The target is the peptidoglycan-binding protein CsiV from Alcanivorax.

Target sequence: MHRALLFVALILLGNSAMAQRWYQVEVLVFAHNNTSNEERWAAGLQPRYASQAITIGQPESNELADPDAIARGAWLPLPQDDEVLRYMLERMESSGKYRELYHAAWQQPIGSETDTLPIYIRGDQMLINEGANVPELEGTLQFSKSRYLHVKPQVWFNTESNGERLYVKIDEKRRLTGHQIYYFDHGLFGMLIRITQA

Starting minibinder sequence: MTLEERRERLLRIVSRIMRHVQDNAGGLSRDTFLSLFIAFLDLHDAIRNARSQEELDVLARELDRFLAEARRHVRFSPEAIRRIFA

Here is the predicted structure of the unmutated complex.
Amino acid sequence: MHRALLFVALILLGNSAMAQRWYQVEVLVFAHNNTSNEERWAAGLQPRYASQAITIGQPESNELADPDAIARGAWLPLPQDDEVLRYMLERMESSGKYRELYHAAWQQPIGSETDTLPIYIRGDQMLINEGANVPELEGTLQFSKSRYLHVKPQVWFNTESNGERLYVKIDEKRRLTGHQIYYFDHGLFGMLIRITQA
Amino acid sequence: MTLEERRERLLRIVSRIMRHVQDNAGGLSRDTFLSLFIAFLDLHDAIRNARSQEELDVLARELDRFLAEARRHVRFSPEAIRRIFA
């Protein structure tokens, strides 16, 4: 009796851990090129991130990342031809009003909040801020699934407003309710997330 | 209402409209969603950069047209409209 219950419990735990669903995630972050001088933004913000985040493109550098997921291609940028939002980015940039800060797509498993590590993203542009070389765009996204998908972003944009260098952020947690594309707005930049079950 | 207060109100309203479209886009084609999104970005940018009450008067009418276009594709209940304009 006790041995059979332990065996069933181990099977259920193992199956649950191995049954996480996989998603394709695409993230597009863009800046607004022309902002009003009348807007005011909080000064003195500094980037903060979860120390355990998986770096997109370098998942093997995180010791907590599931090696079986890595072997199956998790957290690696997909080819640009797989970026569904690239068409929209081209239209936005051709208007002259917006520019890309970050754009990538990848696949990953998503489970509960405690079972799903956040990911780290970083744009290609570097700049000097207070004597240090820092990314223009960086941040984390934590995906999770209970009844619904959720995302908790902490995405930071180092920009200039009214002649002053500052950080602004997108950190609104969002429940994802079945549409594939979600917009997160800040006055100086925005983020689109496309998420589909793989 | 000051220029800045009115600008901030119009920015909130247009963003709430787009949030409603996003939350209720289950049957919306990708092309229609992107068309609404581009229209939203253009209007939002124009409101942010408006320099006068007269410009905001024009943009408030453009906001009404944007809402009418969005309503052709997504249902807005009377309660949703009240929340958007609250």

All structures and effects on binding described here are computed predictions, not laboratory measurements.

The first variant, I38A/R48F, alters the binder's second helix. Ile38 only grazes the target's Met88, Arg91 and Met92, while Arg48 forms a salt bridge with target Glu39 and a hydrogen bond to the backbone of target Gly187. The variant ranks far lower and is dropped. It yields no reliable bound arrangement to inspect. Phenylalanine cannot reproduce arginine's polar bonds, but shortening residue 38 may also contribute.

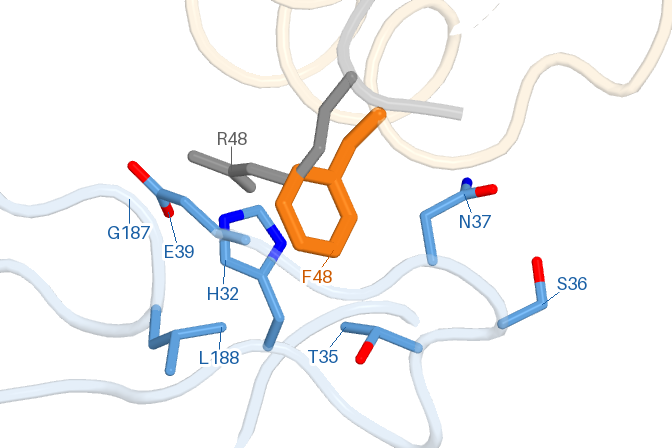
R48F near target Glu39 and Gly187, with the old side chain in gray, the new one in orange and target residues in blue. These views use one predicted model apiece and draw its polar contacts as dashes; the text goes by what most predictions agree on, which may be fewer bonds.

L34D/I38L replaces Leu34, which rests against target Met88, and the loosely placed Ile38 one turn along the same helix. The pair is expected to enhance affinity, and the variant becomes the parent sequence. Asp34 still touches Met88, Leu38 settles against target Met88 and Arg91, and binder Asp45 gains packing against target Lys97. Leucine's different branching may fit this target helix better, although neither mutation is tested alone.

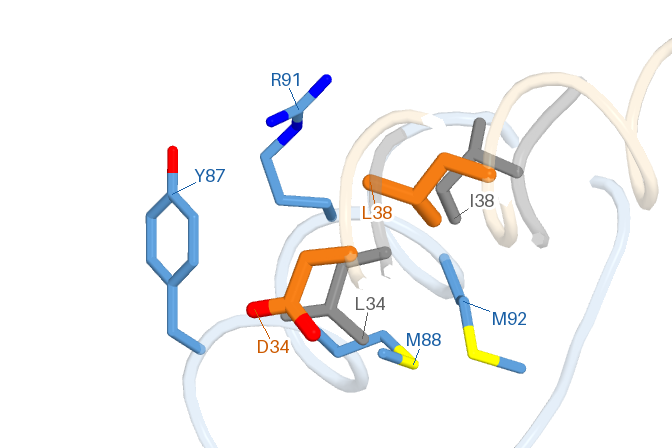
L34D/I38L beside target Tyr87, Met88, Arg91 and Met92.

Further along the second helix, D45H replaces an aspartate that lies against target Lys97 and forms a salt bridge with it. Predicted binding is about the same, so the parent sequence stays. His45 keeps the packing without the salt bridge, suggesting that the charge pair adds little or that the ring makes up for it.

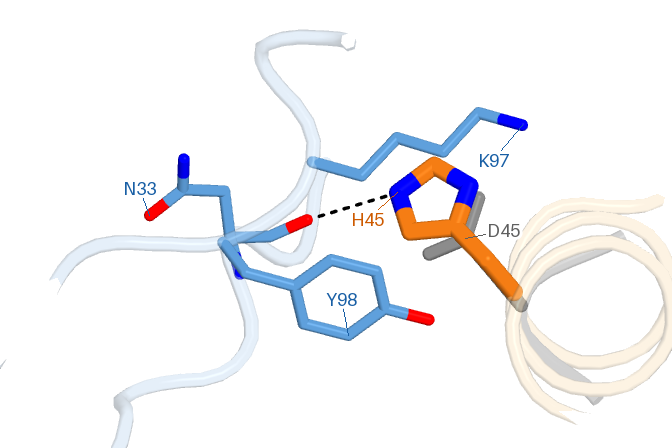
D45H with target Asn33, Lys97 and Tyr98.

R19D reverses a charge in the first helix, where Arg19 pairs with target Glu172 but also presses against the positively charged target Arg174. This variant is predicted to bind much more tightly and is carried forward. The binder shifts on the target, and its Asp19 and Asp23 both hydrogen-bond to target His179. Binder Gln22 gives up target Arg174 and Tyr183 for hydrogen bonds to the backbone of Gln180 and Ile181. Removing a long side chain that faces a like charge probably allows this new seating.

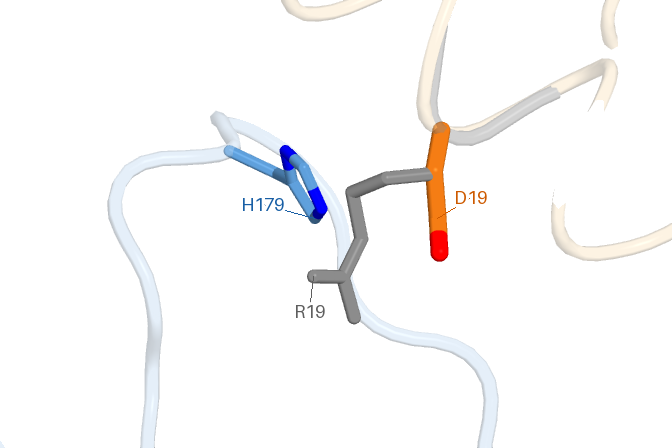
R19D beside target His179, with the old binder superimposed on the new pose.

D45H is now made in the shifted parent sequence, where Asp45 touches and hydrogen-bonds to target His32. The variant ranks higher, and the mutation is kept. His45 preserves both interactions, while binder Arg48 gains contact with target His186 and binder Leu41 loses target Leu192. The imidazole ring may suit His32 better than a carboxylate does. The value of a mutation can thus depend on the neighbors that the pose gives it.

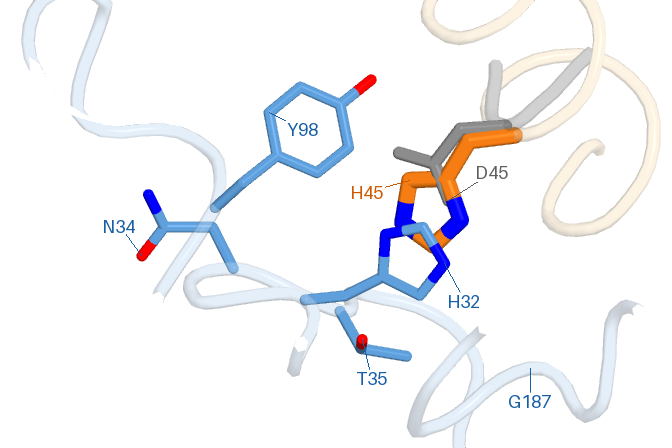
D45H among target His32, Asn34, Thr35 and Tyr98.

A50T changes a binder loop residue that has no lasting contact with the target. The ranking is essentially unchanged, and alanine stays. Threonine finds no partner either, which probably explains the result.

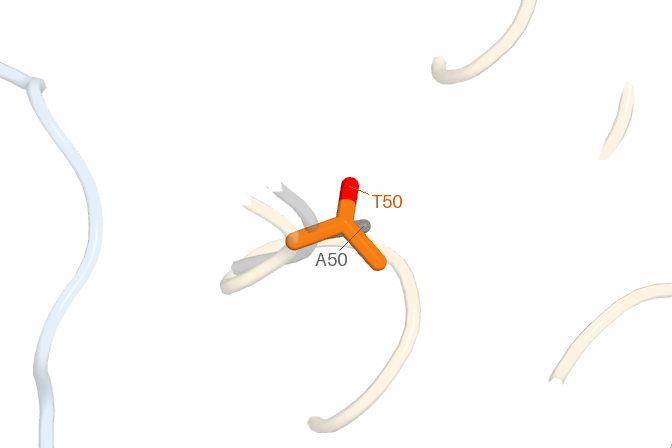
A50T, with no target residue near enough to be drawn.

Q22I/R48N alters both helices. Gln22 bonds to the backbone of target Gln180 and Ile181, while Arg48 forms salt bridges with target Glu39 and Asp185 and bonds to the backbone of His186. The pair is expected to reduce affinity sharply and is rejected. Ile22, whose side chain cannot hydrogen-bond, only brushes the target. Asn48 bonds to target Asp185 and, through its backbone, to target Arg40, but both salt bridges are gone. The losses at either position could explain the decline.

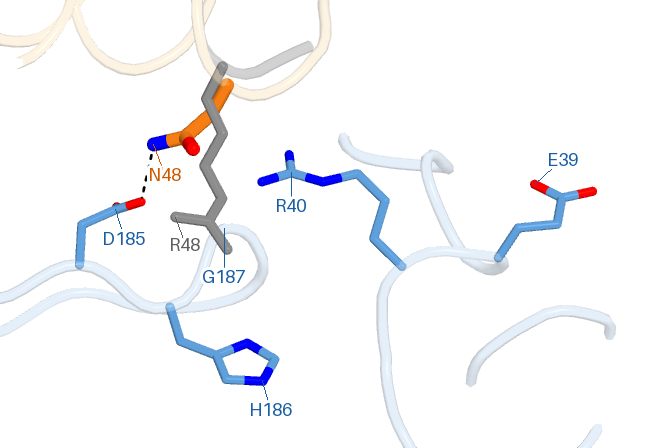
R48N with target Glu39, Arg40, Asp185 and His186.

In the second helix, S35Q lengthens a side chain that hydrogen-bonds to target Arg91. Expected affinity holds level, and the parent sequence is retained. Gln35 lies against Arg91 instead, and binder Asp31 and Asp34 also engage that residue, while binder Leu38 loses target Met88. These exchanges appear to balance.

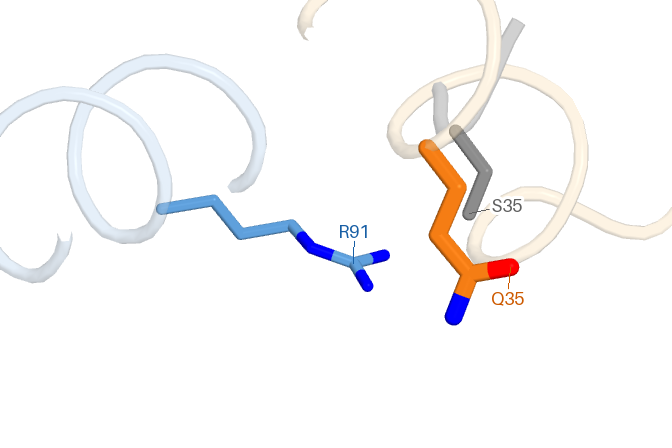
S35Q next to target Arg91.

D34L/F37V restores leucine where Asp34 touches target Met88 and shrinks Phe37, which packs against target Met88, Ile181 and Leu192. The variant ranks alongside the parent sequence and is not adopted. Leu34 reaches target Val84 as well as Met88, whereas Val37 retains only Met88. Extra nonpolar contact at one position may offset the loss at the other, so the result does not show that the aromatic ring is dispensable.

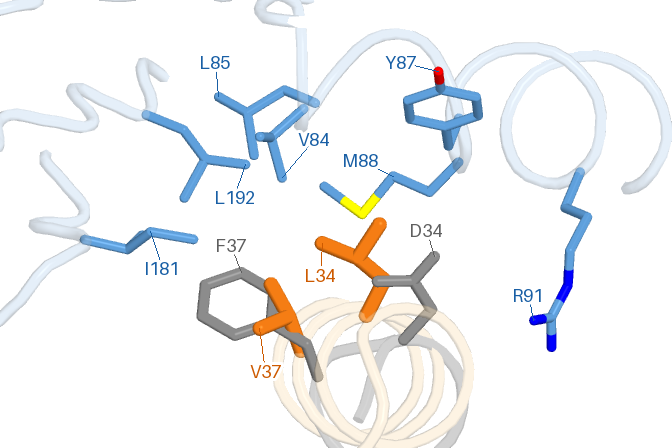
D34L/F37V with target Val84, Met88, Ile181 and Leu192.

L38Y/H45D enlarges Leu38, which sits against target Met88, Arg91 and Met92, and returns aspartate to the position facing target His32. The variant is predicted to bind more weakly and is set aside. Tyr38 misses Met88, Asp45 keeps the hydrogen bond to His32 without the packing, and binder Asp42 loses its bonds to target Tyr98. Undoing the favorable histidine could account for the decline, so the cost of the bulkier tyrosine is uncertain.

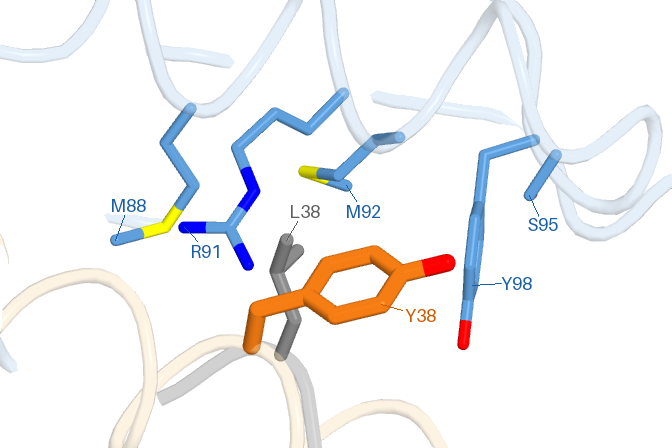
L38Y among target Met88, Arg91, Met92 and Tyr98.

Q22N/R30D shortens the glutamine that bonds to the backbone of target Gln180 and Ile181, and reverses the charge of Arg30, a second-helix residue that skims target Val84. A large loss of affinity is predicted, and the parent sequence stands. Asn22 touches target His179 and keeps only the bond to Ile181, while Asp30 has no stable partner. An amide one methylene shorter probably cannot make both backbone bonds, though an effect of the charge reversal cannot be excluded.

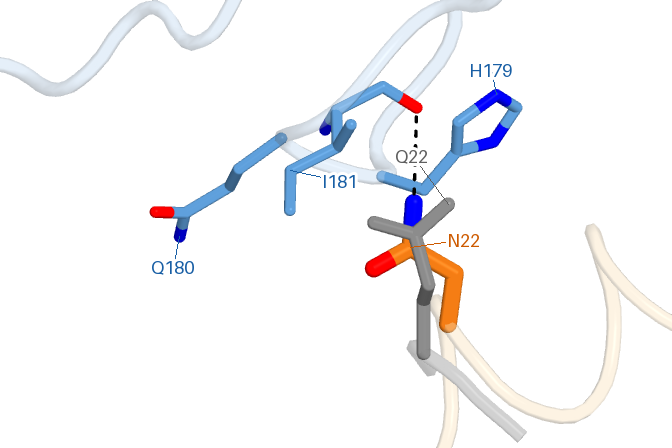
Q22N beside target His179, Gln180 and Ile181.

A50L places a larger nonpolar side chain in the binder loop, where Ala50 stands clear of the target. It makes no appreciable difference to the ranking and is not kept. Leu50 likewise makes no steady contact, consistent with a position outside the interface.

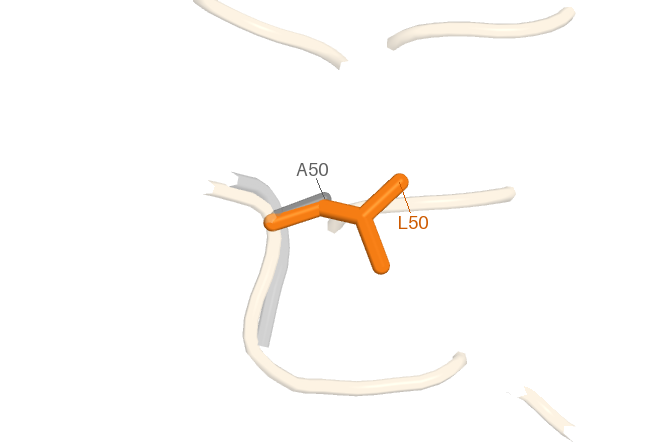
A50L, with no target residue within drawing distance.

D19N removes the charge from the first-helix aspartate that leans on target His179. The variant is predicted to bind about as tightly as the parent sequence, which keeps Asp19. Asn19 makes the same contact, although a few others rearrange and binder Arg48 loses its salt bridge to target Glu39. The earlier gain from R19D therefore seems to owe more to removing arginine than to adding a negative charge.

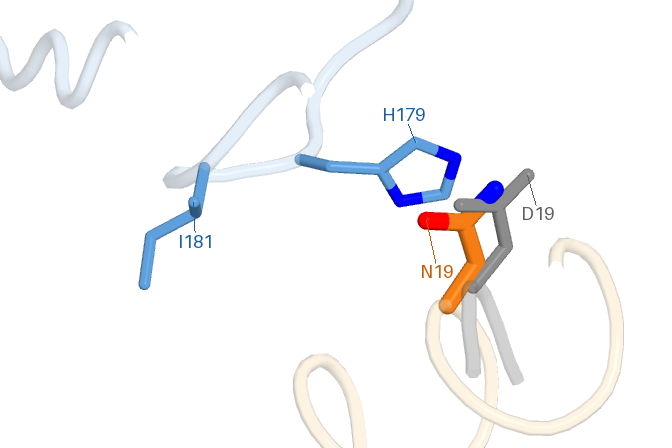
D19N with target His179 and Ile181.

D31E extends a second-helix aspartate that makes only glancing contact with target Tyr87 and Arg91. Modelled affinity scarcely moves, and the mutation is left out. Glu31 merely brushes Arg91, so the extra reach apparently creates no useful charge pair.

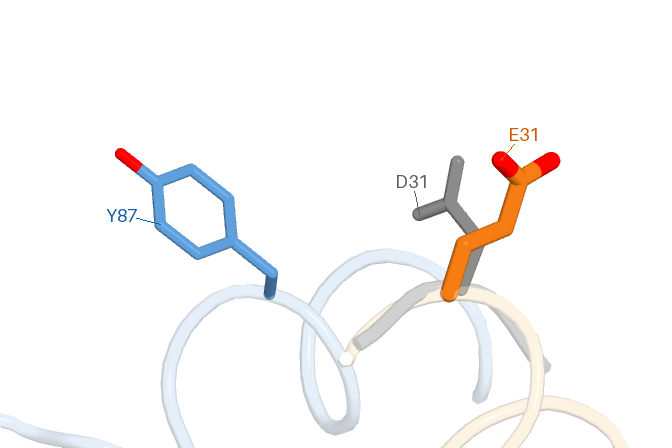
D31E near target Tyr87.

At the end of the second helix, N49E replaces an asparagine that touches target Asn37 and bonds to its backbone. The two sequences rank about equally, so Asn49 remains. Glu49 contacts target Thr35 and bonds to the backbone of Ser36, but lies near the like charge of target Glu39. Binder Arg51 gains a salt bridge with target Glu38, while binder His45 loses its bond to target His32. Gains and losses plausibly cancel.

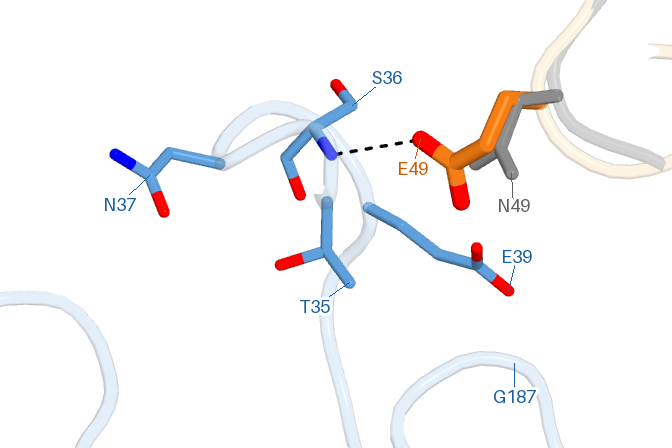
N49E beside target Thr35, Ser36, Asn37 and Glu39.

R51Y changes a binder loop residue that hardly reaches target Ser36 and Asn37. It is expected to leave affinity much as it is, and the parent sequence is unchanged. Tyr51 rests against target Glu38, and binder Asn49 moves its packing from Asn37 to Ser36. This edge of the interface appears to accept several arrangements.

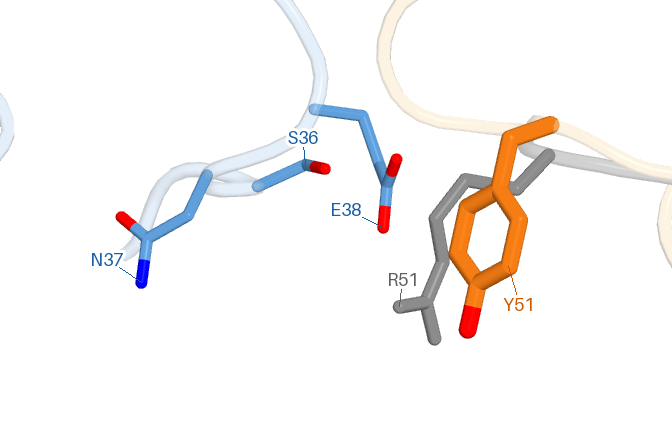
R51Y with target Ser36, Asn37 and Glu38.

The best design overall carries R19D/L34D/I38L/D45H. It ranks far higher than the starting sequence, and its interface is predicted with confidence.

Final sequence: MTLEERRERLLRIVSRIMDHVQDNAGGLSRDTFDSLFLAFLDLHHAIRNARSQEELDVLARELDRFLAEARRHVRFSPEAIRRIFA

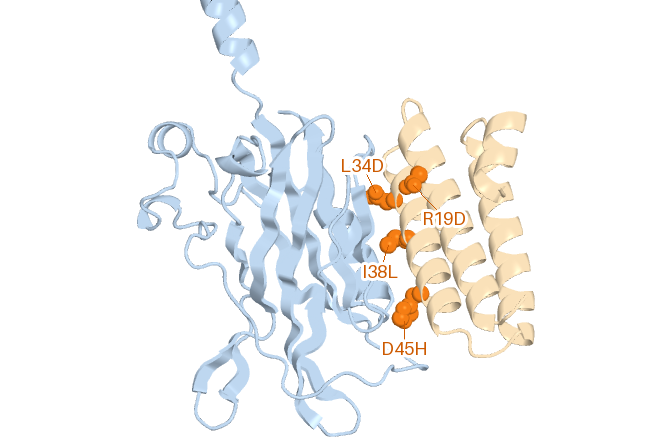
The whole final complex, with the target in pale blue, the binder in pale orange and the side chains that differ from the start as orange spheres.

The predictions favor a binder with a nonpolar center flanked by polar anchors. In the center, binder Phe33, Phe37, Leu38, Phe40 and Leu41 cover the target's helical Met88 and Met92 and its strand residues Ile181, Tyr183 and Leu192. On one side, binder position 22 is best served by glutamine, long enough to bond to the backbone of target Gln180 and Ile181, and position 19 by a short polar residue, aspartate or asparagine, against target His179. On the other, the favored residues are histidine at 45, once it faces target His32, and arginine at 48, reaching target Glu39 and Asp185.

The predictions disfavor arginine at binder position 19, near target Arg174. They also argue against replacing Gln22 or Arg48: every variant that does so ranks far lower, although each carries a second mutation. The substitutions tried at binder positions 31, 35, 49, 50 and 51 are tolerated but bring no predicted gain.